# Fitting a minibinder to a greasy surface with a charged rim

This site poses a mixed chemical problem: a binder has to cover exposed leucine, methionine and phenylalanine side chains while accommodating the charged residues around them, many of them arginines. The target was a nitroreductase family deazaflavin-dependent oxidoreductase, and the starting design was an 87-residue minibinder with four helices.

Target sequence: MPERRYRSQSEKTPADRLMARFAQSRLGGLLFITVFPAIDKRVMPLTGGRVRIGMRQPVLLLHARGARTGRPRVTPLLYTPRGEDFVLVASKAGAERHPAWYHNLTAQPDVEVEVDGGLIPVSAREAEGAEREELWRLVNDNYAGYDAYQRRAGARRIPVMVLTPR

Starting binder: FQEFVDFFLGADFTDAEAEFLASKMDDMGAKLQDWVENGGDAGKLMRQLMRAGRRIKRDHPKLAPHYQALLSMAAQFVAQEQDKEEQ

Structure prediction before any mutation:
């Protein structure tokens, strides 16, 4: 693997130029203000900088109803596939409160997920006991340091939701 | 943030490939900014971005993992903004 130090100032690659454009771009600005700081400030010191931010996790669209309003809501969520199931983690980066989509899904668990342009009817449930612990290991092994998020959340146990096609 | 940068810097892009991704970054940023400023259907927004990802996986498979990283970050952004509105 080539040493990146040799490519700093005197030899810029197309990738170097792309990342400079990202840093100055509208997209970079939006992500830097909202996504990166919420994770970096609260979690990075606890993990020695090893927390992943979900860069390559697959995305689904959750079609649910607001628990308070009853209105249709479509929320993009990162998921971990397990067989035919979709595993969702309600971490909210270790915040003290569960995300709104968790409450929406708990109130009405028979919903749809949208993947590859198709809607799939699913039933949601919260994993408990040994199953939850197994799924917790699975999501931590594959994508991010959710253990650090759990320490940040304190007494709030981060839910693991399993959405099974019906 | 540094893992995101390292992932992109580790790729051996041609100039054309880097420009292709840069244009997708600009398009994505413009769509997200418009959604933030003017409101709208988050489902339609994300569906457009995901459809572009499927085309890139088909037509530019070398670049698909990098587009997926941008898409995953955009998804997190949209979800965070929606969660603020429900709070």
């Amino acid at each position: 693997m080539p040493e990146r130090r040799y490519r700093s100032q005197s030899e810029k690659t197309p990738a170097d130029r792309l990342m400079a454009r990202f840093a100055q771009s509208r997209l970079g600005g939006l992500l830097f203000i909202t996504v990166f700081p919420a994770i970096d400030k609260r979690v990075m010191p606890l993990t020695g900088g090893r927390v992943r931010i979900g860069m390559r996790q697959p995305v689904l669209l959750l079609h649910a109803r607001g628990a308070r309003t009853g209105r249709p809501r479509v929320t993009p969520l990162l998921y971990t596939p397990r067989g035919e199931d979709f595993v969702l983690v309600a971490s909210k980066a270790g915040a003290e409160r569960h995300p709104a989509w968790y409450h929406n899904l708990t109130a009405q668990p028979d919903v749809e997920v949208e993947v590859d342009g198709g809607l799939i009817p699913v039933s949601a449930r919260e994993a408990e006991g040994a199953e939850r612990e197994e799924l917790w290991r699975l999501v931590n092994d594959n994508y991010a340091g959710y253990d650090a998020y759990q320490r940040r959340a304190g007494a709030r146990r981060i839910p693991v939701m399993v959405l099974t096609p019906r | 943030f540094q893992e995101f940068v390292d992932f992109f810097l580790g790729a051996d892009f041609t100039d054309a490939e880097a420009e292709f991704l840069a244009s997708k970054m600009d398009d994505m940023g413009a769509k997200l900014q418009d959604w933030v400023e003017n409101g709208g259907d988050a489902g339609k927004l994300m569906r457009q971005l995901m459809r572009a990802g499927r085309r890139i996986k088909r037509d530019h498979p070398k670049l698909a993992p990098h587009y997926q990283a941008l898409l995953s970050m955009a998804a997190q952004f949209v979800a965070q903004e929606q969660d603020k509105e429900e709070q």

The structures and binding effects described here may be plausible, but all were computed and none measured. Each variant was made from, and compared with, the best design so far, called the template. Residues belong to the binder unless marked as the target's.

## Against the target's helices

Phe1→Tyr added a hydroxyl to the N-terminal ring, which rested on target Phe36. With this mutation, the binder was predicted to bind about equally well, so the template stayed. Tyrosine also reached target Phe22 and Phe32, but the extra aromatic contact brought no evident benefit.

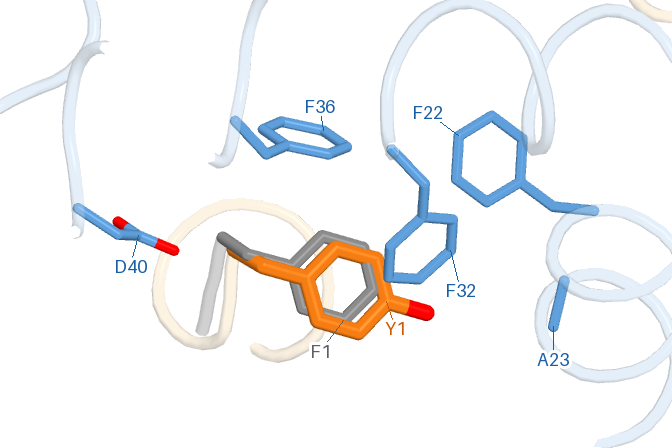
Phe1→Tyr near target Phe22, Phe32 and Phe36, with the old side chain gray, the new one orange and target residues blue. The close-ups each come from a single predicted structure, whose polar contacts are dashed; the text goes by what most predictions agree on, which may be fewer bonds.

Ala22→Glu/Met73→Asn changed a helix 2 alanine lying against target Arg21 and a helix 4 methionine touching target Leu31, Phe36 and Met55. Predicted engagement improved, and this variant became the template. Glu22 formed a salt bridge to target Arg21, while Glu19 lost its own. Asn73 kept target Leu31 and Phe36 but no longer reached target Met55. A better-placed charge pair is a plausible explanation, although neither mutation was tested alone.

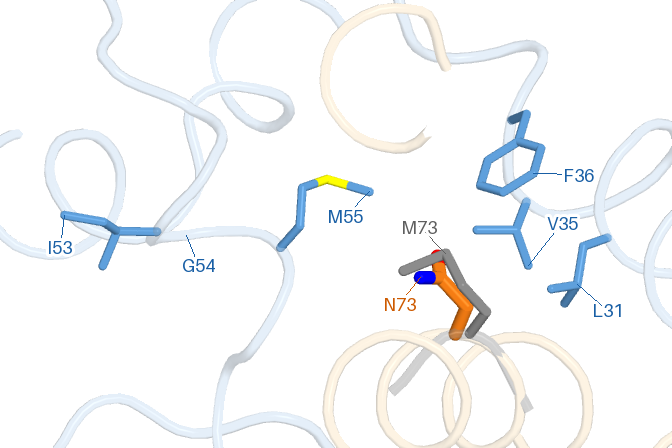
Met73→Asn among target Leu31, Phe36 and Met55.

Glu22→Ala/Asn73→Met/Glu81→Gln reversed both changes and neutralized a glutamate that grazed target Thr34. The binder bearing them was predicted to stick worse than the template. The salt bridge to target Arg21 returned to Glu19, and Met73 reached target Ile53. This supported keeping the Glu22/Asn73 pair, though Gln81 may also have contributed.

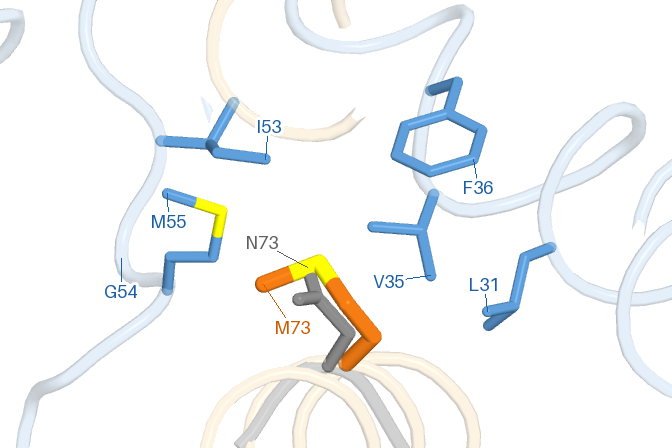
Asn73→Met among target Leu31, Phe36 and Ile53.

## Helix 4 and the basic rim

In Gln33→Phe/Ala74→Arg/Asp83→Ile, the old glutamine brushed target Arg26 and Leu30, and the alanine brushed target Leu31. The aspartate paired with target Lys92 and hydrogen-bonded to the backbone of target Ala100. With these mutations, the binder was expected to bind far worse. No reliable binding arrangement emerged, so the new contacts were unknown. Isoleucine cannot make the aspartate's polar bonds, but either of the other bulky replacements could also have been responsible.

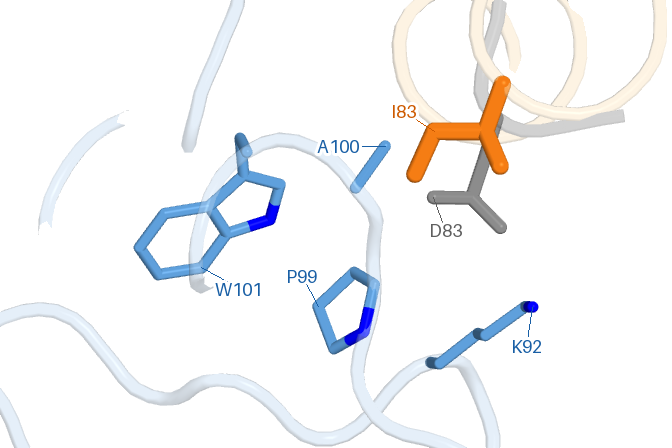
Asp83→Ile near target Lys92 and Ala100, with the variant laid onto the template's pose.

Gln82→Arg replaced an amide that hydrogen-bonded to the backbone of target Val74. Modelled engagement fell relative to the template. The bond disappeared and the new positive charge sat close to target Arg73, probably adding repulsion.

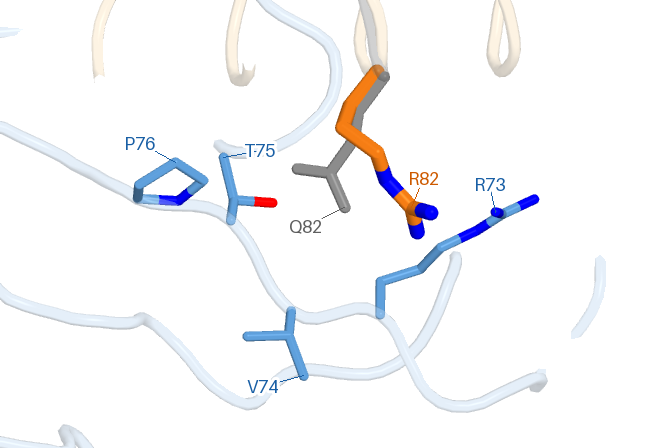
Gln82→Arg beside target Arg73 and Val74.

Glu86→Lys reversed the charge of a residue that touched target Ala100 and formed a salt bridge with target Arg73. This binder was predicted to stick about as well as the template, which was retained. Lys86 only skimmed target Arg73. The bridge was apparently worth little, perhaps because helix ends tend to be mobile and well solvated.

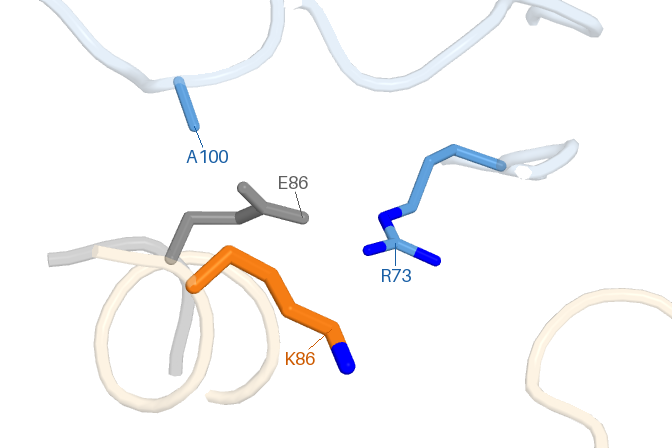
Glu86→Lys beside target Arg73 and Ala100.

Gln82→Tyr put a ring in place of the amide bonded to target Val74. With tyrosine there, predicted binding was worse. The ring lay against target Arg73 and Thr75 but made no backbone hydrogen bond. Both replacements for Gln82 lost that bond, suggesting that it mattered more than added packing.

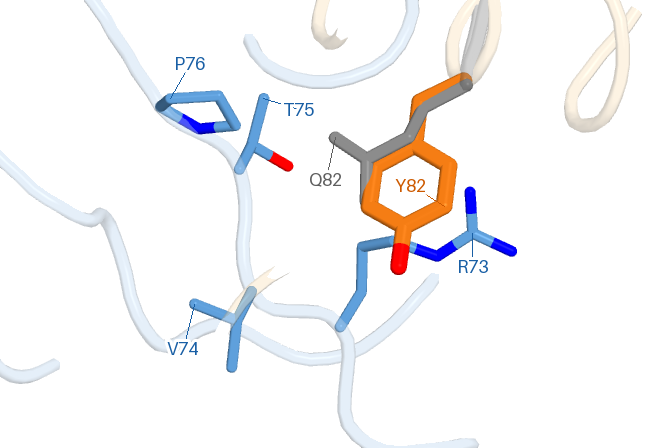
Gln82→Tyr beside target Arg73, Val74 and Thr75.

Asp83→Glu lengthened the acid that held target Lys92 and the backbone of target Ala100. Computed engagement improved, making this the new template. Glu83 kept both polar interactions and added packing against target Lys92, Pro99 and Ala100. The extra methylene probably allowed a snugger fit with the same charge.

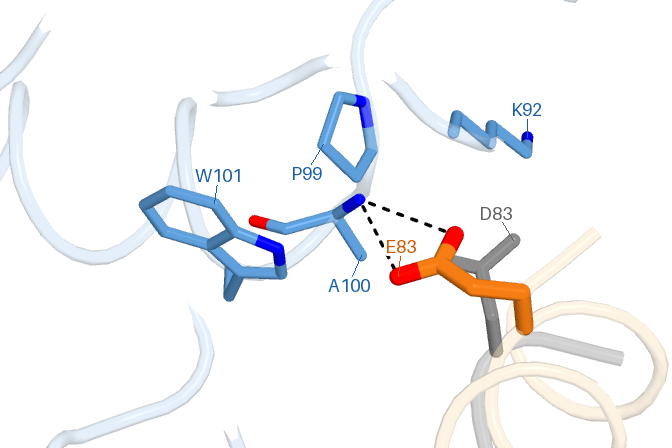
Asp83→Glu among target Lys92, Pro99 and Ala100.

## The aromatic patch at the binder's N-terminus

Phe1→Met/Gly53→Asn/Ala64→Gln replaced the ring now resting on target Phe32 and Phe36, plus residues in helices 3 and 4 that had no consistent target contact. The resulting binder was predicted to stick better and became the template. Met1 touched the same phenylalanines, and Asn53 and Gln64 found no steady partners, so the contacts did not explain the gain.

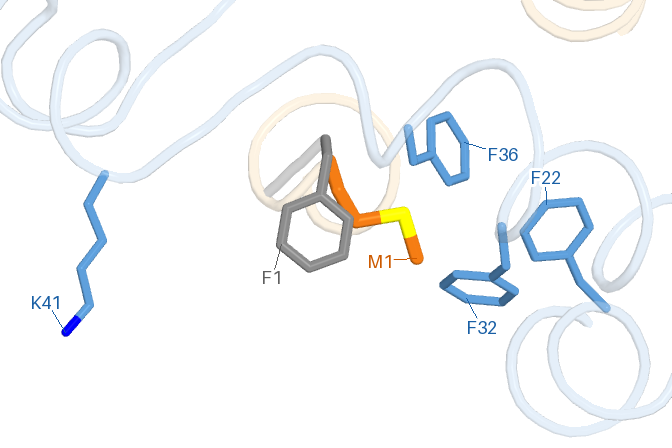
Phe1→Met near target Phe22, Phe32 and Phe36.

## The hydrophobic face of the target's strands

Ala75→Phe/Glu81→Gln enlarged a helix 4 alanine seated on target Val59 and Pro76 and neutralized the glutamate near target Thr34. With both changes, the binder was expected to bind far worse. Phe75 reached target Leu61, but Met50 shifted from target Val59 to Val115, and Glu83 lost target Pro99. The ring may have crowded an already filled spot, although its effect was not separated from that of Gln81.

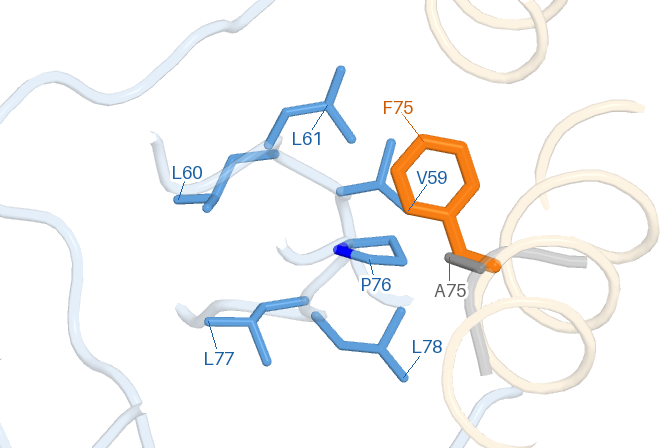
Ala75→Phe against target Val59, Leu61 and Pro76.

Met50→Val shortened the helix 3 side chain covering target Val59 and Leu61. Predicted engagement dropped sharply. Valine made no lasting contact with the target, probably because it was too short to reach the strand. Its β-branching also suits a helix less well.

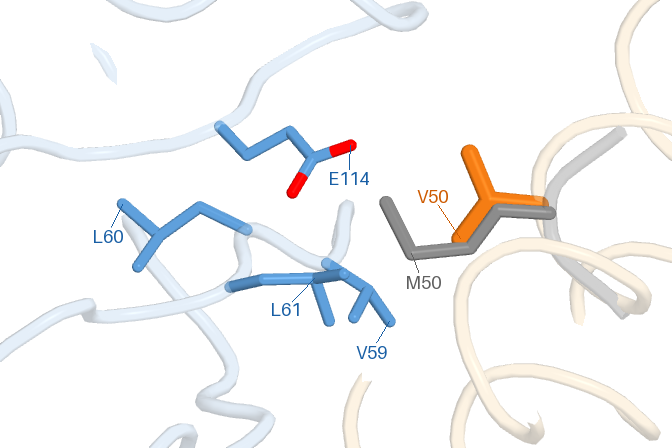
Met50→Val opposite target Val59 and Leu61.

## Helix 2 and the target's leucines

Leu21→Tyr changed a residue that leaned on target Leu18. The binder bearing it was modelled to stick about as well as the template, and the mutation was not kept. Tyr21 had no stable target partner, and Phe7, Phe8 and Phe13 lost some packing. New contacts from Leu71 and Asn73 may have compensated.

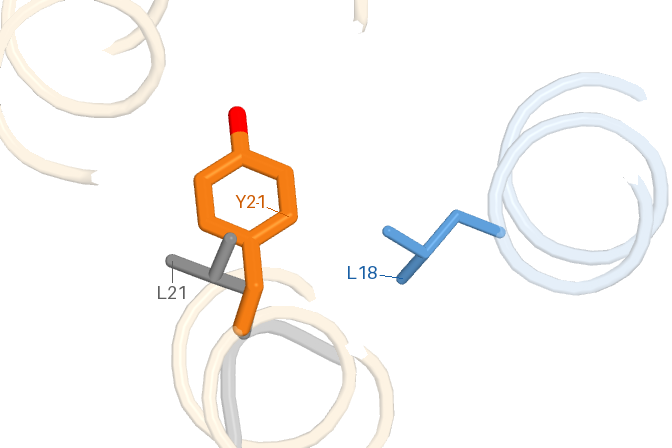
Leu21→Tyr beside target Leu18.

Leu32→Tyr/Leu71→Lys replaced a leucine lying on target Leu30 and another, in helix 4, that just reached target Val59. With this pair, predicted binding was far worse. The complex could not be modelled with confidence. A bulky ring or a charge next to these nonpolar residues might have disrupted it, but the cause remained unresolved.

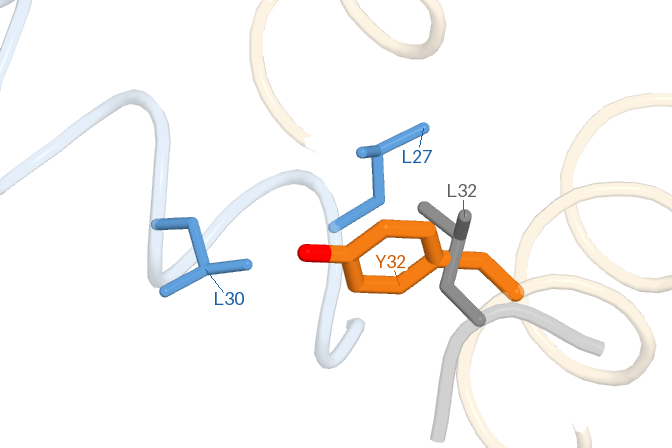
Leu32→Tyr near target Leu27 and Leu30.

## Along helix 4 and its neighbours

Arg54→Leu/Val78→Leu/Gln80→Tyr altered residues touching target Asp116, Pro76 and Thr34, respectively. Computed engagement was reduced. Leu54 still met target Asp116 but offered no complementary charge, Leu78 and Tyr80 made only glancing contacts, and Ala75 lost target Pro76. The larger side chains may have kept helix 4 from seating closely.

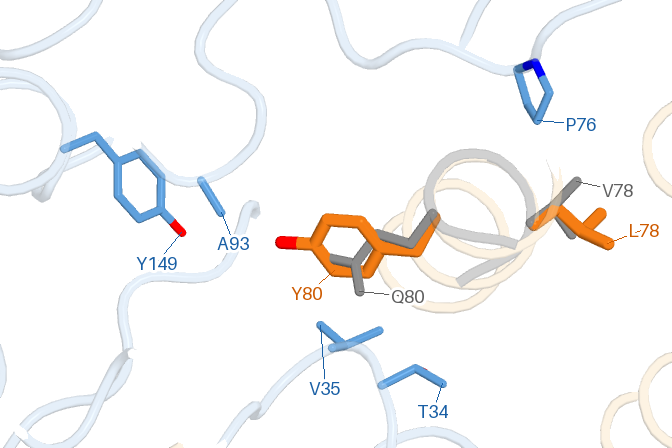
Gln80→Tyr and Val78→Leu near target Thr34, Pro76 and Ala93.

In Leu9→Trp/Met50→Trp/Phe77→Gly, the old leucine touched target Asp16 and Met19, the methionine target Val59 and Leu61, and the phenylalanine target Leu30 and Thr34. This binder was predicted to stick worse than the template. Trp9 kept only target Met19. Trp50 held target Leu61 but traded target Val59 for the stretch from Glu114 to Asp116, and Gly77 scarcely met the target. Lost packing and a flexible glycine within the helix were both plausible causes.

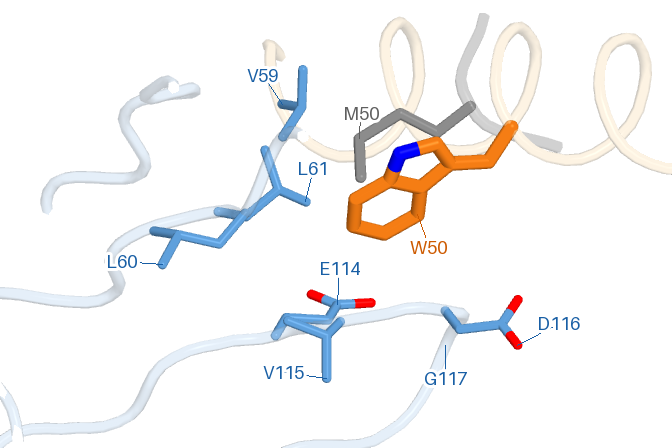
Met50→Trp among target Val59, Leu61, Glu114 and Asp116.

Pro65→Glu changed a residue early in helix 4 that rested against target Arg56. With glutamate there, the binder was expected to bind about equally well, and the template stayed. Glu65 kept the contact and added a salt bridge, whose benefit may have been offset by the cost of desolvating the charges.

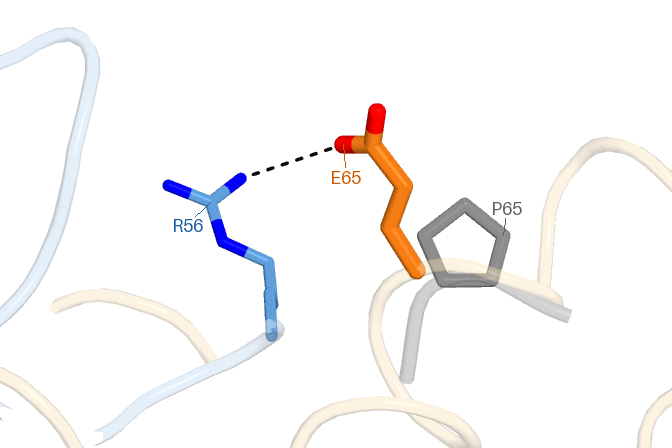
Pro65→Glu beside target Arg56.

Met1→Phe/Phe77→Met changed the residue on target Phe32 and Phe36 and the one on target Leu30 and Thr34. Predicted engagement decreased. Both positions kept their partners, and the Phe1 backbone gained a hydrogen bond to target Asp40. However, Leu32, Ala75 and Gln80 lost contact with target Leu30, Pro76 and Thr34, respectively. Surrounding packing may have loosened, though neither mutation could be singled out.

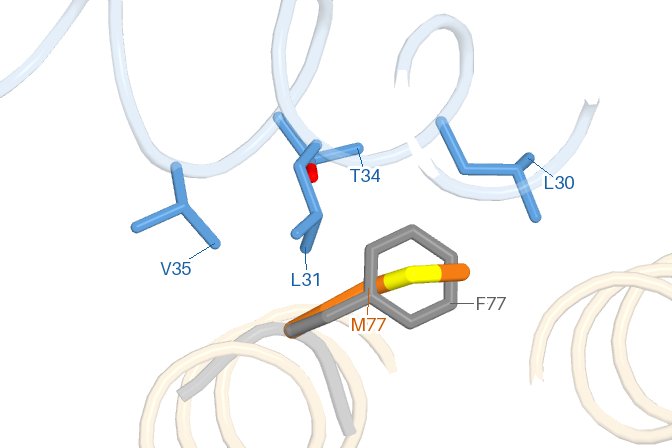
Phe77→Met near target Leu30 and Thr34.

Ala79→Pro replaced a helix 4 alanine in light contact with target Thr75 and Pro76. The binder bearing it was predicted to stick far worse, and no trustworthy pose was found. Proline lacks the backbone NH needed for helical hydrogen bonding, so it probably distorted a helix that carried much of the interface.

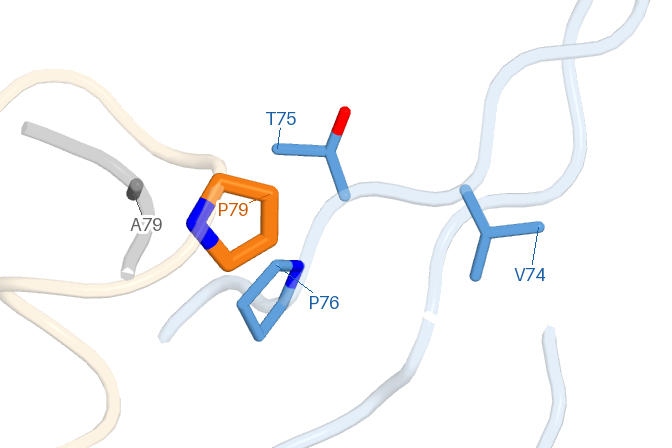
Ala79→Pro near target Val74, Thr75 and Pro76, with the variant laid onto the template's pose.

## The whole interface

The best design carried Phe1→Met/Ala22→Glu/Gly53→Asn/Ala64→Gln/Met73→Asn/Asp83→Glu. It was predicted to bind far better than the starting design, and its interface was modelled with confidence.

Final binder: MQEFVDFFLGADFTDAEAEFLESKMDDMGAKLQDWVENGGDAGKLMRQLMRANRRIKRDHPKLQPHYQALLSNAAQFVAQEQEKEEQ

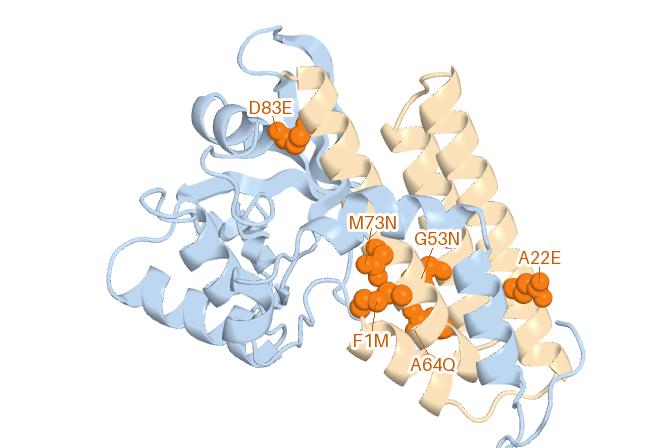
The final complex, with the target pale blue, the binder pale orange and side chains that differ from the start as orange spheres.

The predictions favored a long, flexible nonpolar side chain at position 50 to reach target Val59 and Leu61. At the rim, they favored glutamine at 82 for the backbone of target Val74, and glutamate at 83 for target Lys92 and Ala100. Single mutations supported each of these. Glu22 with Asn73, and Met1 with Asn53 and Gln64, were favored only as sets. Phe4, Phe8 and Met25 covered the target's helical patch throughout but were never varied.

Combined mutations more tentatively favored keeping position 75 small, 77 aromatic, and 32 and 71 as leucines. Salt bridges were not automatically useful, since adding one at 65 or removing one at 86 changed predicted binding little. The predictions argued most directly against shortening Met50, giving up the hydrogen bond from Gln82, or putting proline into the body of helix 4.